Target, the flagellar protein FliT from Fictibacillus: MGTISRLLEITQQLSAHVMKGLPKDDRELYIQRVNELLDQREAFLEEIPAHFTEEEKRQGLAILQLNEGFEPELDRQLKEIKMDIMLMNQKKTQSAHYANPYASVSGDGMFFDKKN

Starting design, a 64-residue minibinder: SMKQAFLRNAIKLVNNIIAQLTELTSLAERAGNKKQAEGFRKSLIKNIEKRDRRKAKLAEVIAQ

In silico complex, binder last:
């Protein structure tokens, strides 16, 4: 299977994944899958030939059309996730029961958040 | 060229991922989820580097 056919296959999987809609559960896993498919696409970009056969040109157009279809939906889904996190934060701030078991087990990390 | 179109599309998608991770990092920080925020930030930095590499590749392809 050639590089363009593989890229089309991955793009079809990504489009199908996004167009199913945002699940109500396991949203972090959903986004992780989107990122994994995007990473697989990026890996194939290094292998794209300089010259395309006629079949590869048709496949390439299909890839670009799929991208135009799912990208706005993905953006909409991310806005929905943003809104849901904002609502969760409001409930935690207002609730006397805001102590979260997983928050209490999280260590004080310095990996990415530099205080100074 | 088709190669240029793919690179432009790849850059567009990586830009969307960067925007996503920026917002998610900020929200996780506000929520006090330090470990989650750190994970998003690390991914954000990696994707910025990926975008820069793809932009350089596109410029190289255009110049041939």

The binder lays two helices against a largely helical site. Its first helix runs from a nonpolar patch around target I48, F52 and L64, past E71, to L78 and I85. Its second presents basic side chains to the target's acidic D39 and E42. All structures and binding effects here come from computation, not experiment. Mutations are always in the binder, and each mutant is built on, and compared with, the best design so far.

## Mutant 1: K3→R, A31→L, R41→A

In the first helix, K3 lies against target I48 and hydrogen-bonds to its backbone, while A31 grazes target N89. R41, in the second, has no lasting contact. Modeling suggests that the binder retains its affinity upon these mutations. R3 trades the hydrogen bond for contact with target P49 and A50, and L31 rests on N89, apparently without net benefit. The starting design stays.

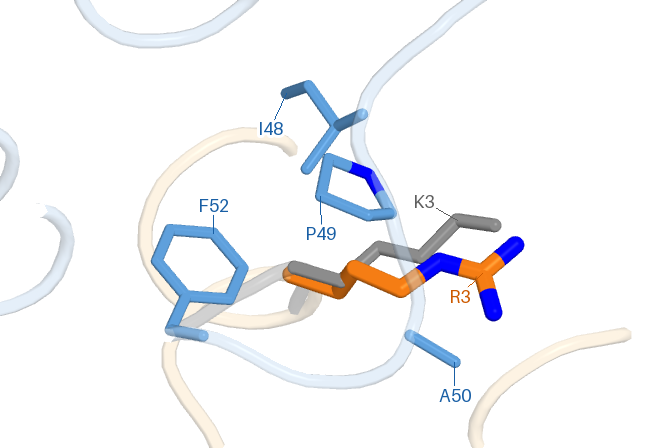
K3→R near target I48, P49, A50 and F52, with the old side chain gray, the new one orange and target residues blue. The close-ups each come from a single predicted structure, whose polar contacts are dashed; some don't hold up in repeat predictions, and the text doesn't count them.

## Mutant 2: F6→I, V14→Y, R30→L

All three lie in the first helix. F6 sits among target L7, I48, F52, G60, I63 and L64, whereas V14 and R30 have no regular partner. The predicted binding is greatly improved, and all three mutations are carried forward.

The binder shifts. I6 keeps only target I48 and F52, Y14 meets target L38 and hydrogen-bonds to E42, and binder I17 reaches target L74. A smaller residue at 6 may let the helix settle while tyrosine spans a gap that valine could not, but the contributions cannot be separated.

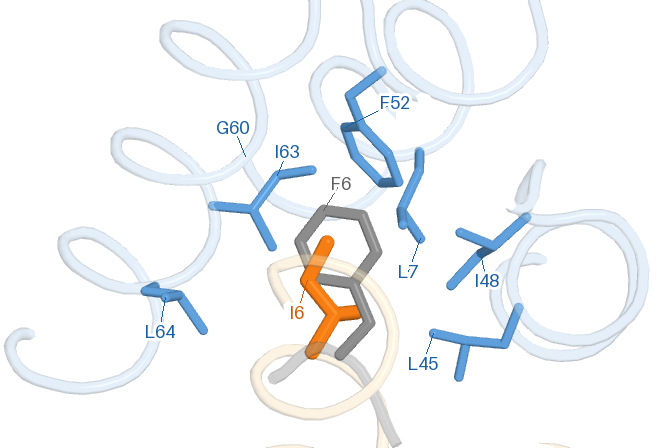
F6→I among target L7, I48, F52, I63 and L64.

## Mutant 3: M2→L, A10→Y, S43→H

M2 touches target F52, G60 and L61, A10 just reaches target R41 and L45, and S43 hydrogen-bonds to target N35. The predicted outcome is a loss of affinity, and the mutant is set aside. L2 stays on F52, Y10 hydrogen-bonds to R41 and presses on L45 and I63, and H43 keeps the N35 bond. Binder I6, however, leaves target I48, so the bulk at 10 may be displacing the helix.

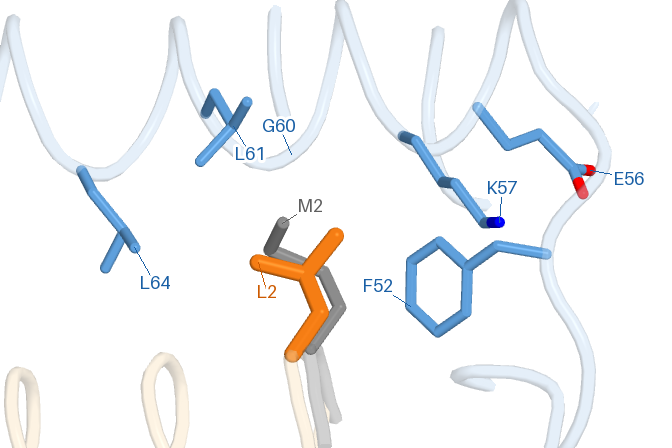
M2→L beside target F52, K57, G60 and L61.

## Mutant 4: M2→F, Y14→E, R54→D

M2 lies on the target's F52 patch, Y14 hydrogen-bonds to target E42, and R54 forms salt bridges with target E42 and E46. Binding is predicted to be preserved, and the best design so far stands. E14 and D54 both bring negative charge close to E42. The wider nonpolar reach of F2 and a new salt bridge from binder R53 to target E46 may offset that repulsion.

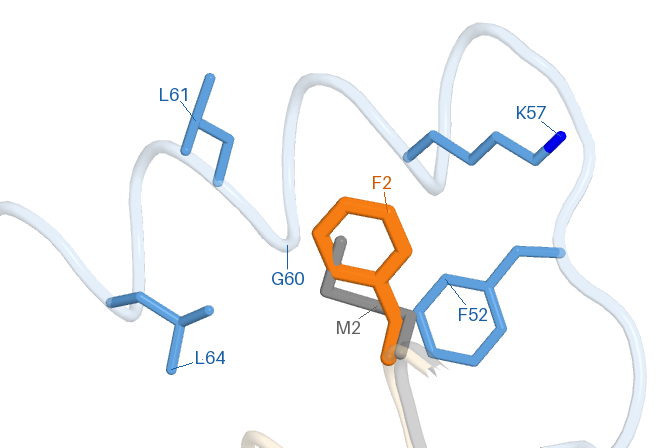
M2→F beside target F52, K57, G60, L61 and L64.

## Mutant 5: N9→A, K57→Q

N9 rests on target L64 and hydrogen-bonds to N67. Binder K57, late in the second helix, pairs with target E46. Modeling suggests that the binder gains affinity, and both mutations are kept.

A9 only brushes the former partners of N9, while Q57 hydrogen-bonds to the backbone of target L45 and E46. Alanine favors a helix more than asparagine does, and backbone bonds may be worth more than an exposed ion pair. Either change could be responsible.

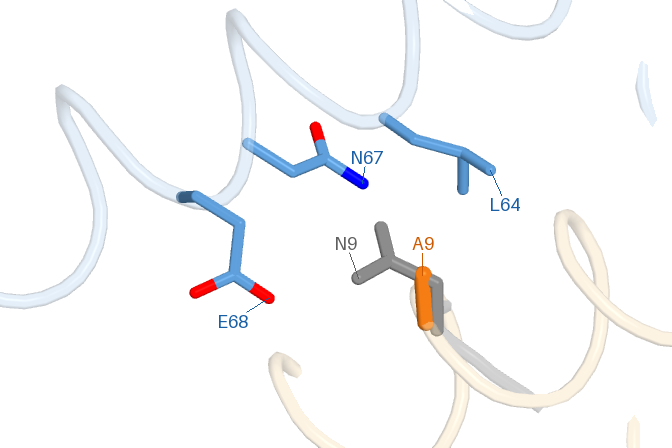
N9→A facing target L64, N67 and E68.

## Mutant 6: K50→R

K50, in the second helix, forms a salt bridge with target D39 and leans on E42. The computed binding is unchanged relative to the best design so far, so lysine stays. Arginine keeps the bridge, hydrogen-bonds to target N35 and touches L38. The shared positive charge probably matters more than these additions.

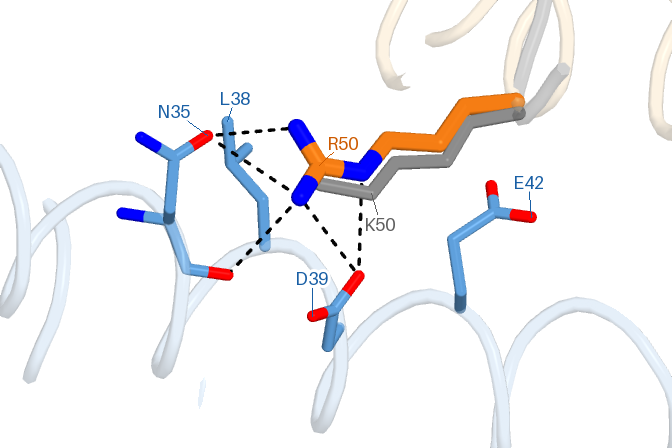
K50→R with target N35, L38, D39 and E42.

## Mutant 7: A9→S

A9 makes only glancing contact with target L64 and N67. The predicted outcome is no change in affinity, and alanine remains. Serine restores a hydrogen bond to N67 and binder K12 pairs with target E68, but binder S43 loses its bond to target N35. As asparagine also bonded to N67, that interaction seems to offer little.

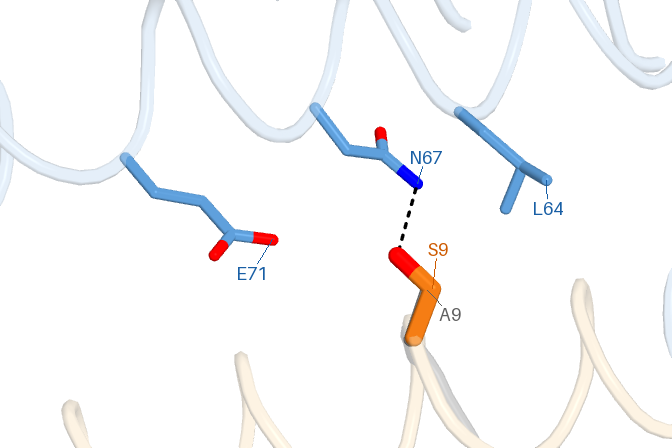
A9→S facing target L64, N67 and E71.

## Mutant 8: K3→L, L13→Y, R54→M

K3 bonds to the backbone of target I48, L13 lies against target F70 and E71, and R54 bridges target E42 and E46. Binding under these mutations is predicted to be severely impaired, and none is kept.

L3 and M54 still touch the target but give up the polar bonds, and Y13 lies toward target L38 and L74. The binder moves, breaking the salt bridge from its K12 to target E71. Tyrosine may be too large or polar for the leucine's place, though all three changes could contribute.

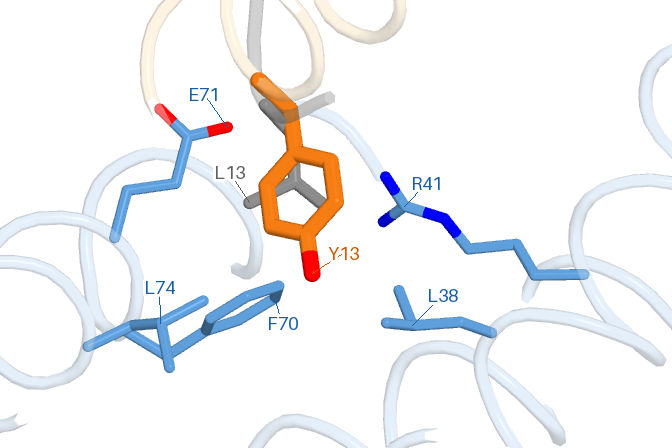
L13→Y among target L38, R41, F70, E71 and L74.

## Mutant 9: R54→L

R54 lies along target L45 with its charge near E42 and E46. Modeling suggests that the binder loses affinity, so arginine stays. Leucine holds only L45, and the binder repositions, parting its Y14 from target E42 and its I17 from target L74. Since aspartate was tolerated here in mutant 4, this rearrangement may matter more than the lost charge itself.

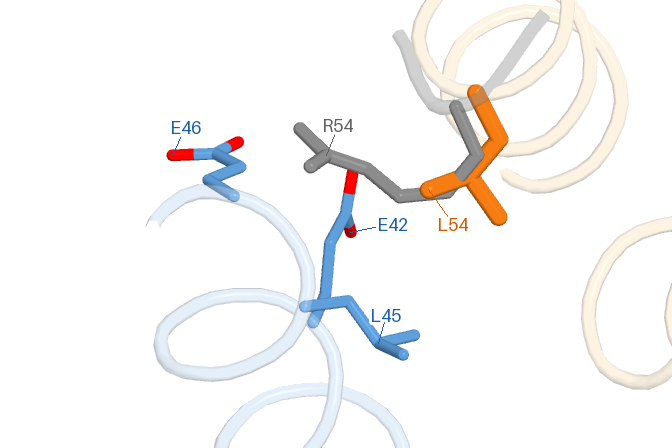
R54→L opposite target E42, L45 and E46.

## Mutant 10: R53→H, Q57→L

R53 pairs with target E42, and Q57 bonds to the backbone of target L45 and E46. The modeled binding is about level with the best design so far, which is retained. H53 scarcely reaches E42, and L57 rests on E46. The lost polar bonds appear dispensable, or else the leucine's contact makes up for them.

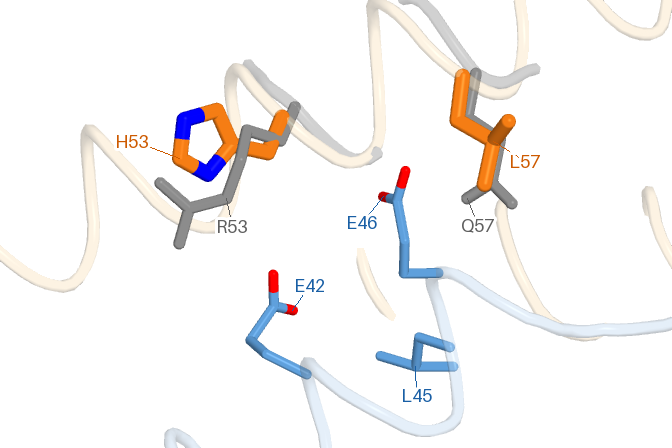
Q57→L and R53→H opposite target E42, L45 and E46.

## Mutant 11: A31→W, Q36→I

Near the binder's turn, the backbone of A31 hydrogen-bonds to target K92, and Q36 skims target E28 and I85. No change in affinity is predicted, and neither mutation is adopted. Tryptophan keeps the backbone bond and covers target I85, M88 and N89, while I36 finds no stable partner. Extra coverage at this edge seems to bring little.

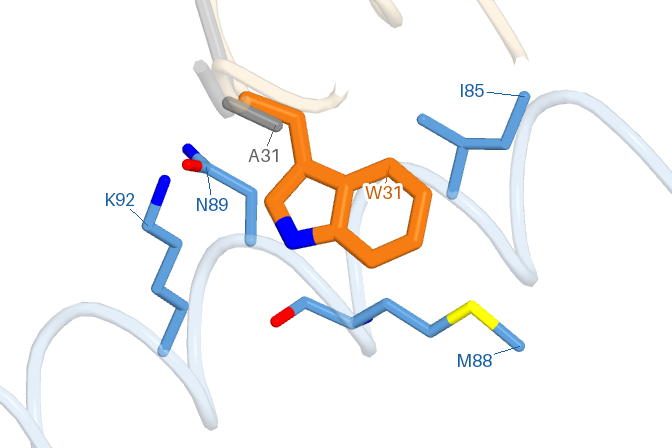
A31→W near target I85, M88, N89 and K92.

## Mutant 12: F40→M, K50→R

In the second helix, F40 touches target I85 and K50 pairs with target D39. Binding is expected to be preserved, and the best design so far is unaltered. M40 makes only faint contact with target I81 and I85, while R50 again adds target N35 and L38. Because K50→R alone was neutral, the ring at 40 is probably not essential.

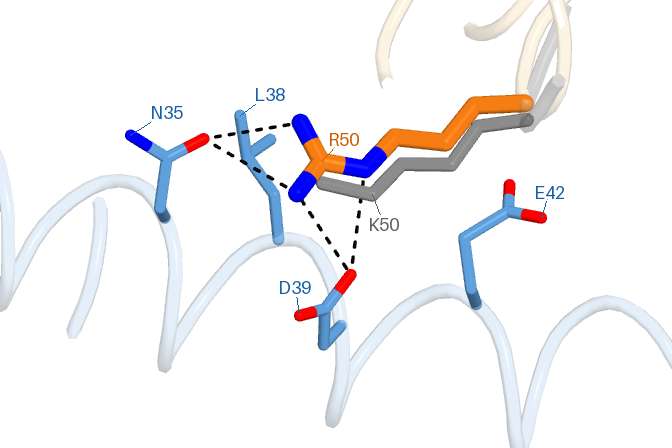
K50→R beside target N35, L38, D39 and E42.

## Mutant 13: I6→W

I6 sits against target I48 and F52. Modeling suggests that affinity falls upon this mutation, and isoleucine is kept. Tryptophan extends to target I4, L7, I63 and L64 and hydrogen-bonds to the backbone of G60, while binder Q57 loses its bond to target E46. The ring occupies much the same place as the original phenylalanine. A large aromatic here may make local contacts at the expense of the overall fit.

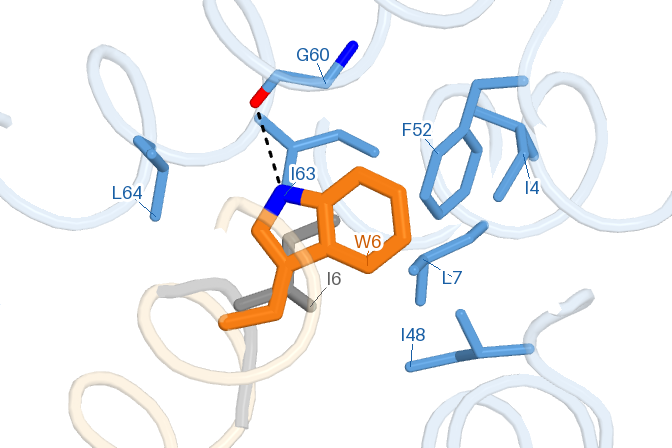
I6→W among target I4, L7, I48, F52, G60, I63 and L64.

## Mutant 14: M2→Q, Y14→H, N16→R

M2 covers target F52, K57, G60 and L61, Y14 contacts target L38 and E42, and N16 hydrogen-bonds to target E71. The predicted binding is unchanged, and nothing is carried forward. Q2 bonds to the backbone of target K57, H14 keeps L38 and bonds to target R41, and R16 forms a salt bridge with E71. These interactions plausibly balance those given up.

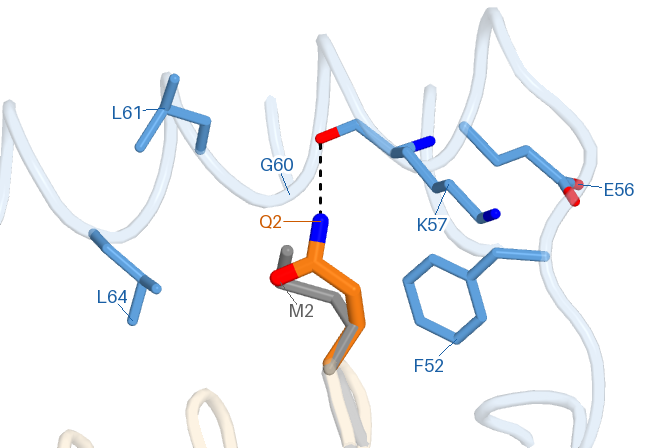
M2→Q beside target F52, K57, G60 and L61.

## Mutant 15: Y14→F, Q57→N

Y14 lies on target L38 and hydrogen-bonds to E42, while Q57 reaches the backbone of target L45 and E46. The prediction is a loss of affinity, and the pair is dropped. F14 keeps L38 but has no hydroxyl for E42, and the shorter N57 hardly reaches L45. Each position has tolerated other replacements, so the cost may come from weakening both together.

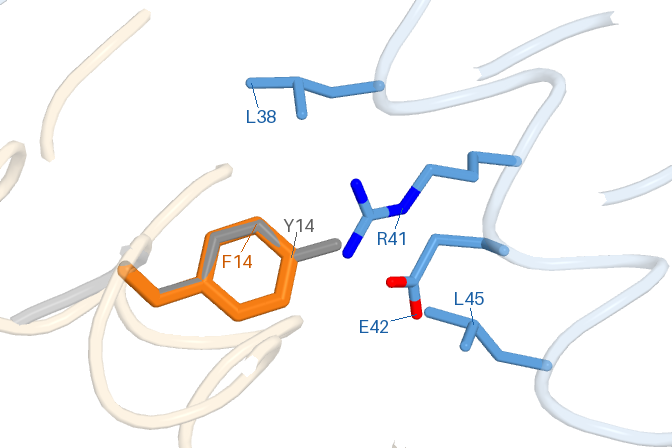
Y14→F with target L38, R41, E42 and L45.

## Mutant 16: Q20→I

Q20, in the first helix, hydrogen-bonds to target D75 and touches L78 and K79. Binding under this mutation is predicted to improve, and it is carried forward.

Isoleucine settles against target L74 and L78. Nearby, binder N16, I17 and A19 gain target L74, V34 and L78 respectively, although binder L13, Y14 and I17 give up some earlier contact. The likely reason for the gain is that a nonpolar side chain suits this leucine-rich face better than an amide, which is costly to remove from water.

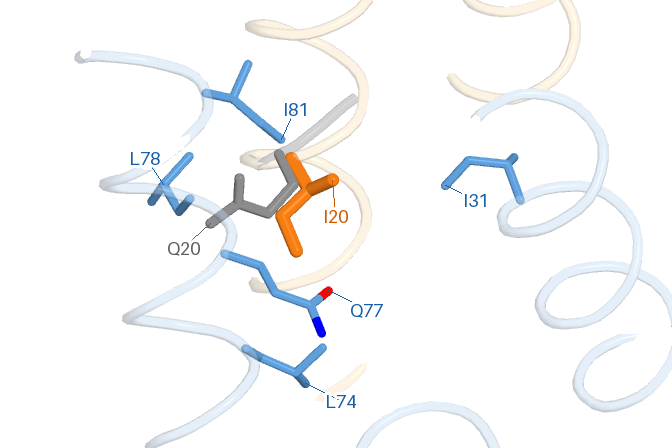
Q20→I near target I31, L74, L78 and I81, with the old binder laid onto the new pose.

## Mutant 17: S43→Q

S43, in the second helix, hydrogen-bonds to target N35. Modeling suggests that the binder keeps the same affinity, so serine stays. Glutamine also bonds to N35 and lies against it. Either polar side chain appears able to serve this partner, with no advantage from extra length.

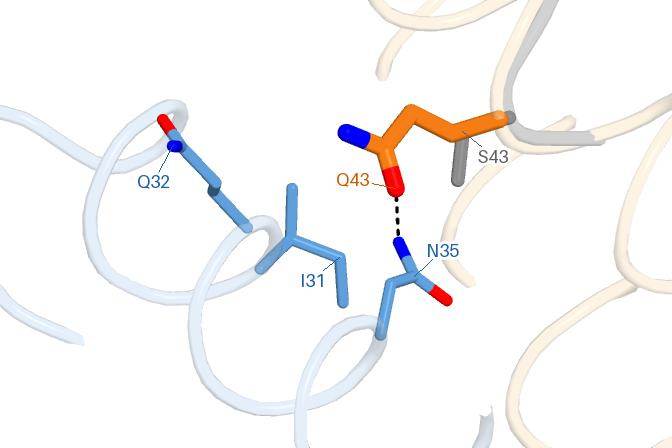
S43→Q facing target I31, Q32 and N35.

## Mutant 18: M2→I, E23→S, L30→K

M2 touches target F52, K57 and G60, E23 lies across target L78, I81, K82 and I85, and L30 meets target I85 and M88. The computed binding matches that of the best design so far, which stays. I2 keeps the same partners, S23 retains only I81, and K30 holds I85 and a backbone bond to target K92. The contacts shed here are probably of secondary importance.

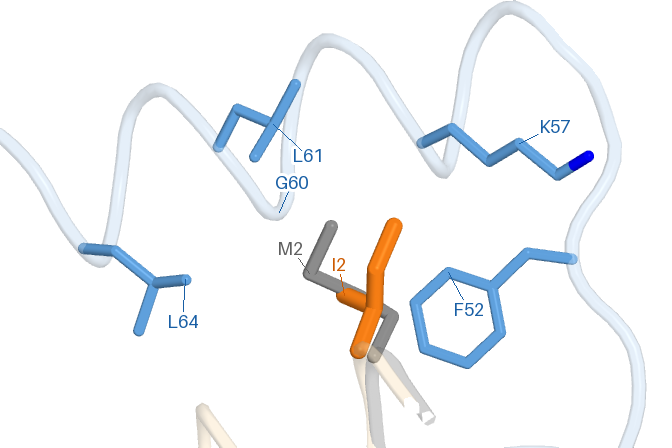
M2→I beside target F52, K57, G60, L61 and L64.

## Mutant 19: A5→N, K12→N, R54→S

A5 rests on target L64, K12 pairs with target E71, and R54 with target E42 and E46. The predicted outcome is no change in affinity, and the mutations are not kept. N5 stays on L64, N12 hydrogen-bonds to E71, and S54 only grazes target L45. The salt bridges thus seem expendable in this setting. The contacts do not clearly explain why serine is tolerated at 54 when leucine was not.

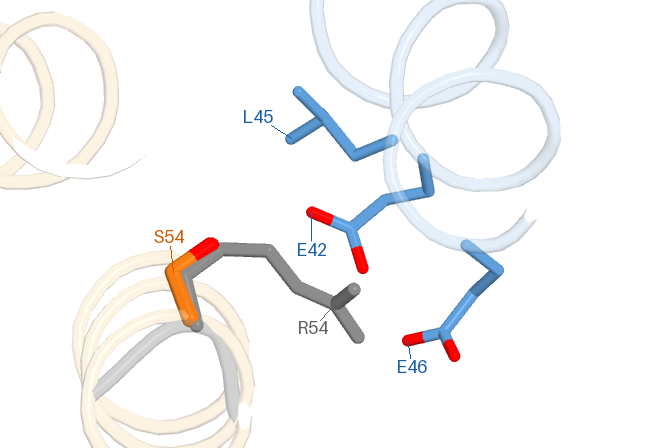
R54→S opposite target E42, L45 and E46.

## The resulting design

The best design overall is mutant 16: SMKQAILRAAIKLYNNIIAILTELTSLAELAGNKKQAEGFRKSLIKNIEKRDRRKAQLAEVIAQ

It carries F6→I, N9→A, V14→Y, Q20→I, R30→L and K57→Q. Its interface is modeled with confidence, and it is predicted to bind far better than the starting design.

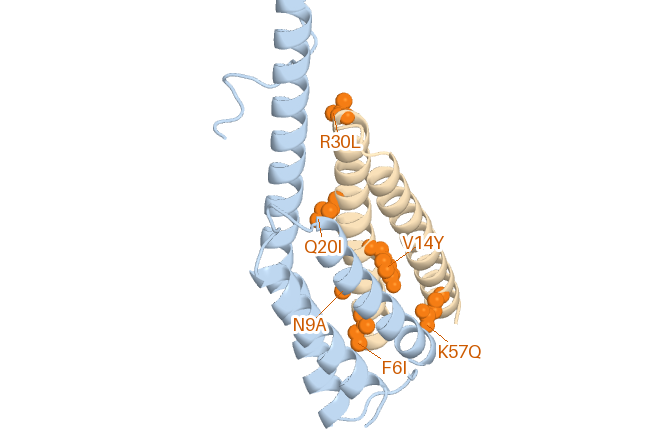
The final complex, with the target pale blue, the binder pale orange and side chains that differ from the start as orange spheres.

## What FliT asks of a binder

The predictions favor a first helix with medium-sized aliphatic side chains along its binding face: I6 on target I48 and F52, L13 on F70, I17 on V34, and I20 on L74 and L78. Single mutations support the choices at 6 and 20. Binder position 14 does well with a ring that touches target L38 and can hydrogen-bond to R41 or E42, and a small residue suffices at 9.

The second helix meets more polar ground, with binder S43 at target N35, basic residues at 50, 53 and 54 facing target D39, E42 and E46, and Q57 at the backbone of target L45. Several of these bonds appear replaceable, and binder positions 2, 30 and 31 also accept varied side chains.

The predictions disfavor a large aromatic at binder position 6, glutamine at 20 and leucine at 54. Less certainly, since these came in combinations, they disfavor tyrosine at 10 or 13 and phenylalanine at 14 together with asparagine at 57. Across the site, matching size and polarity does more for predicted affinity than simply adding contacts.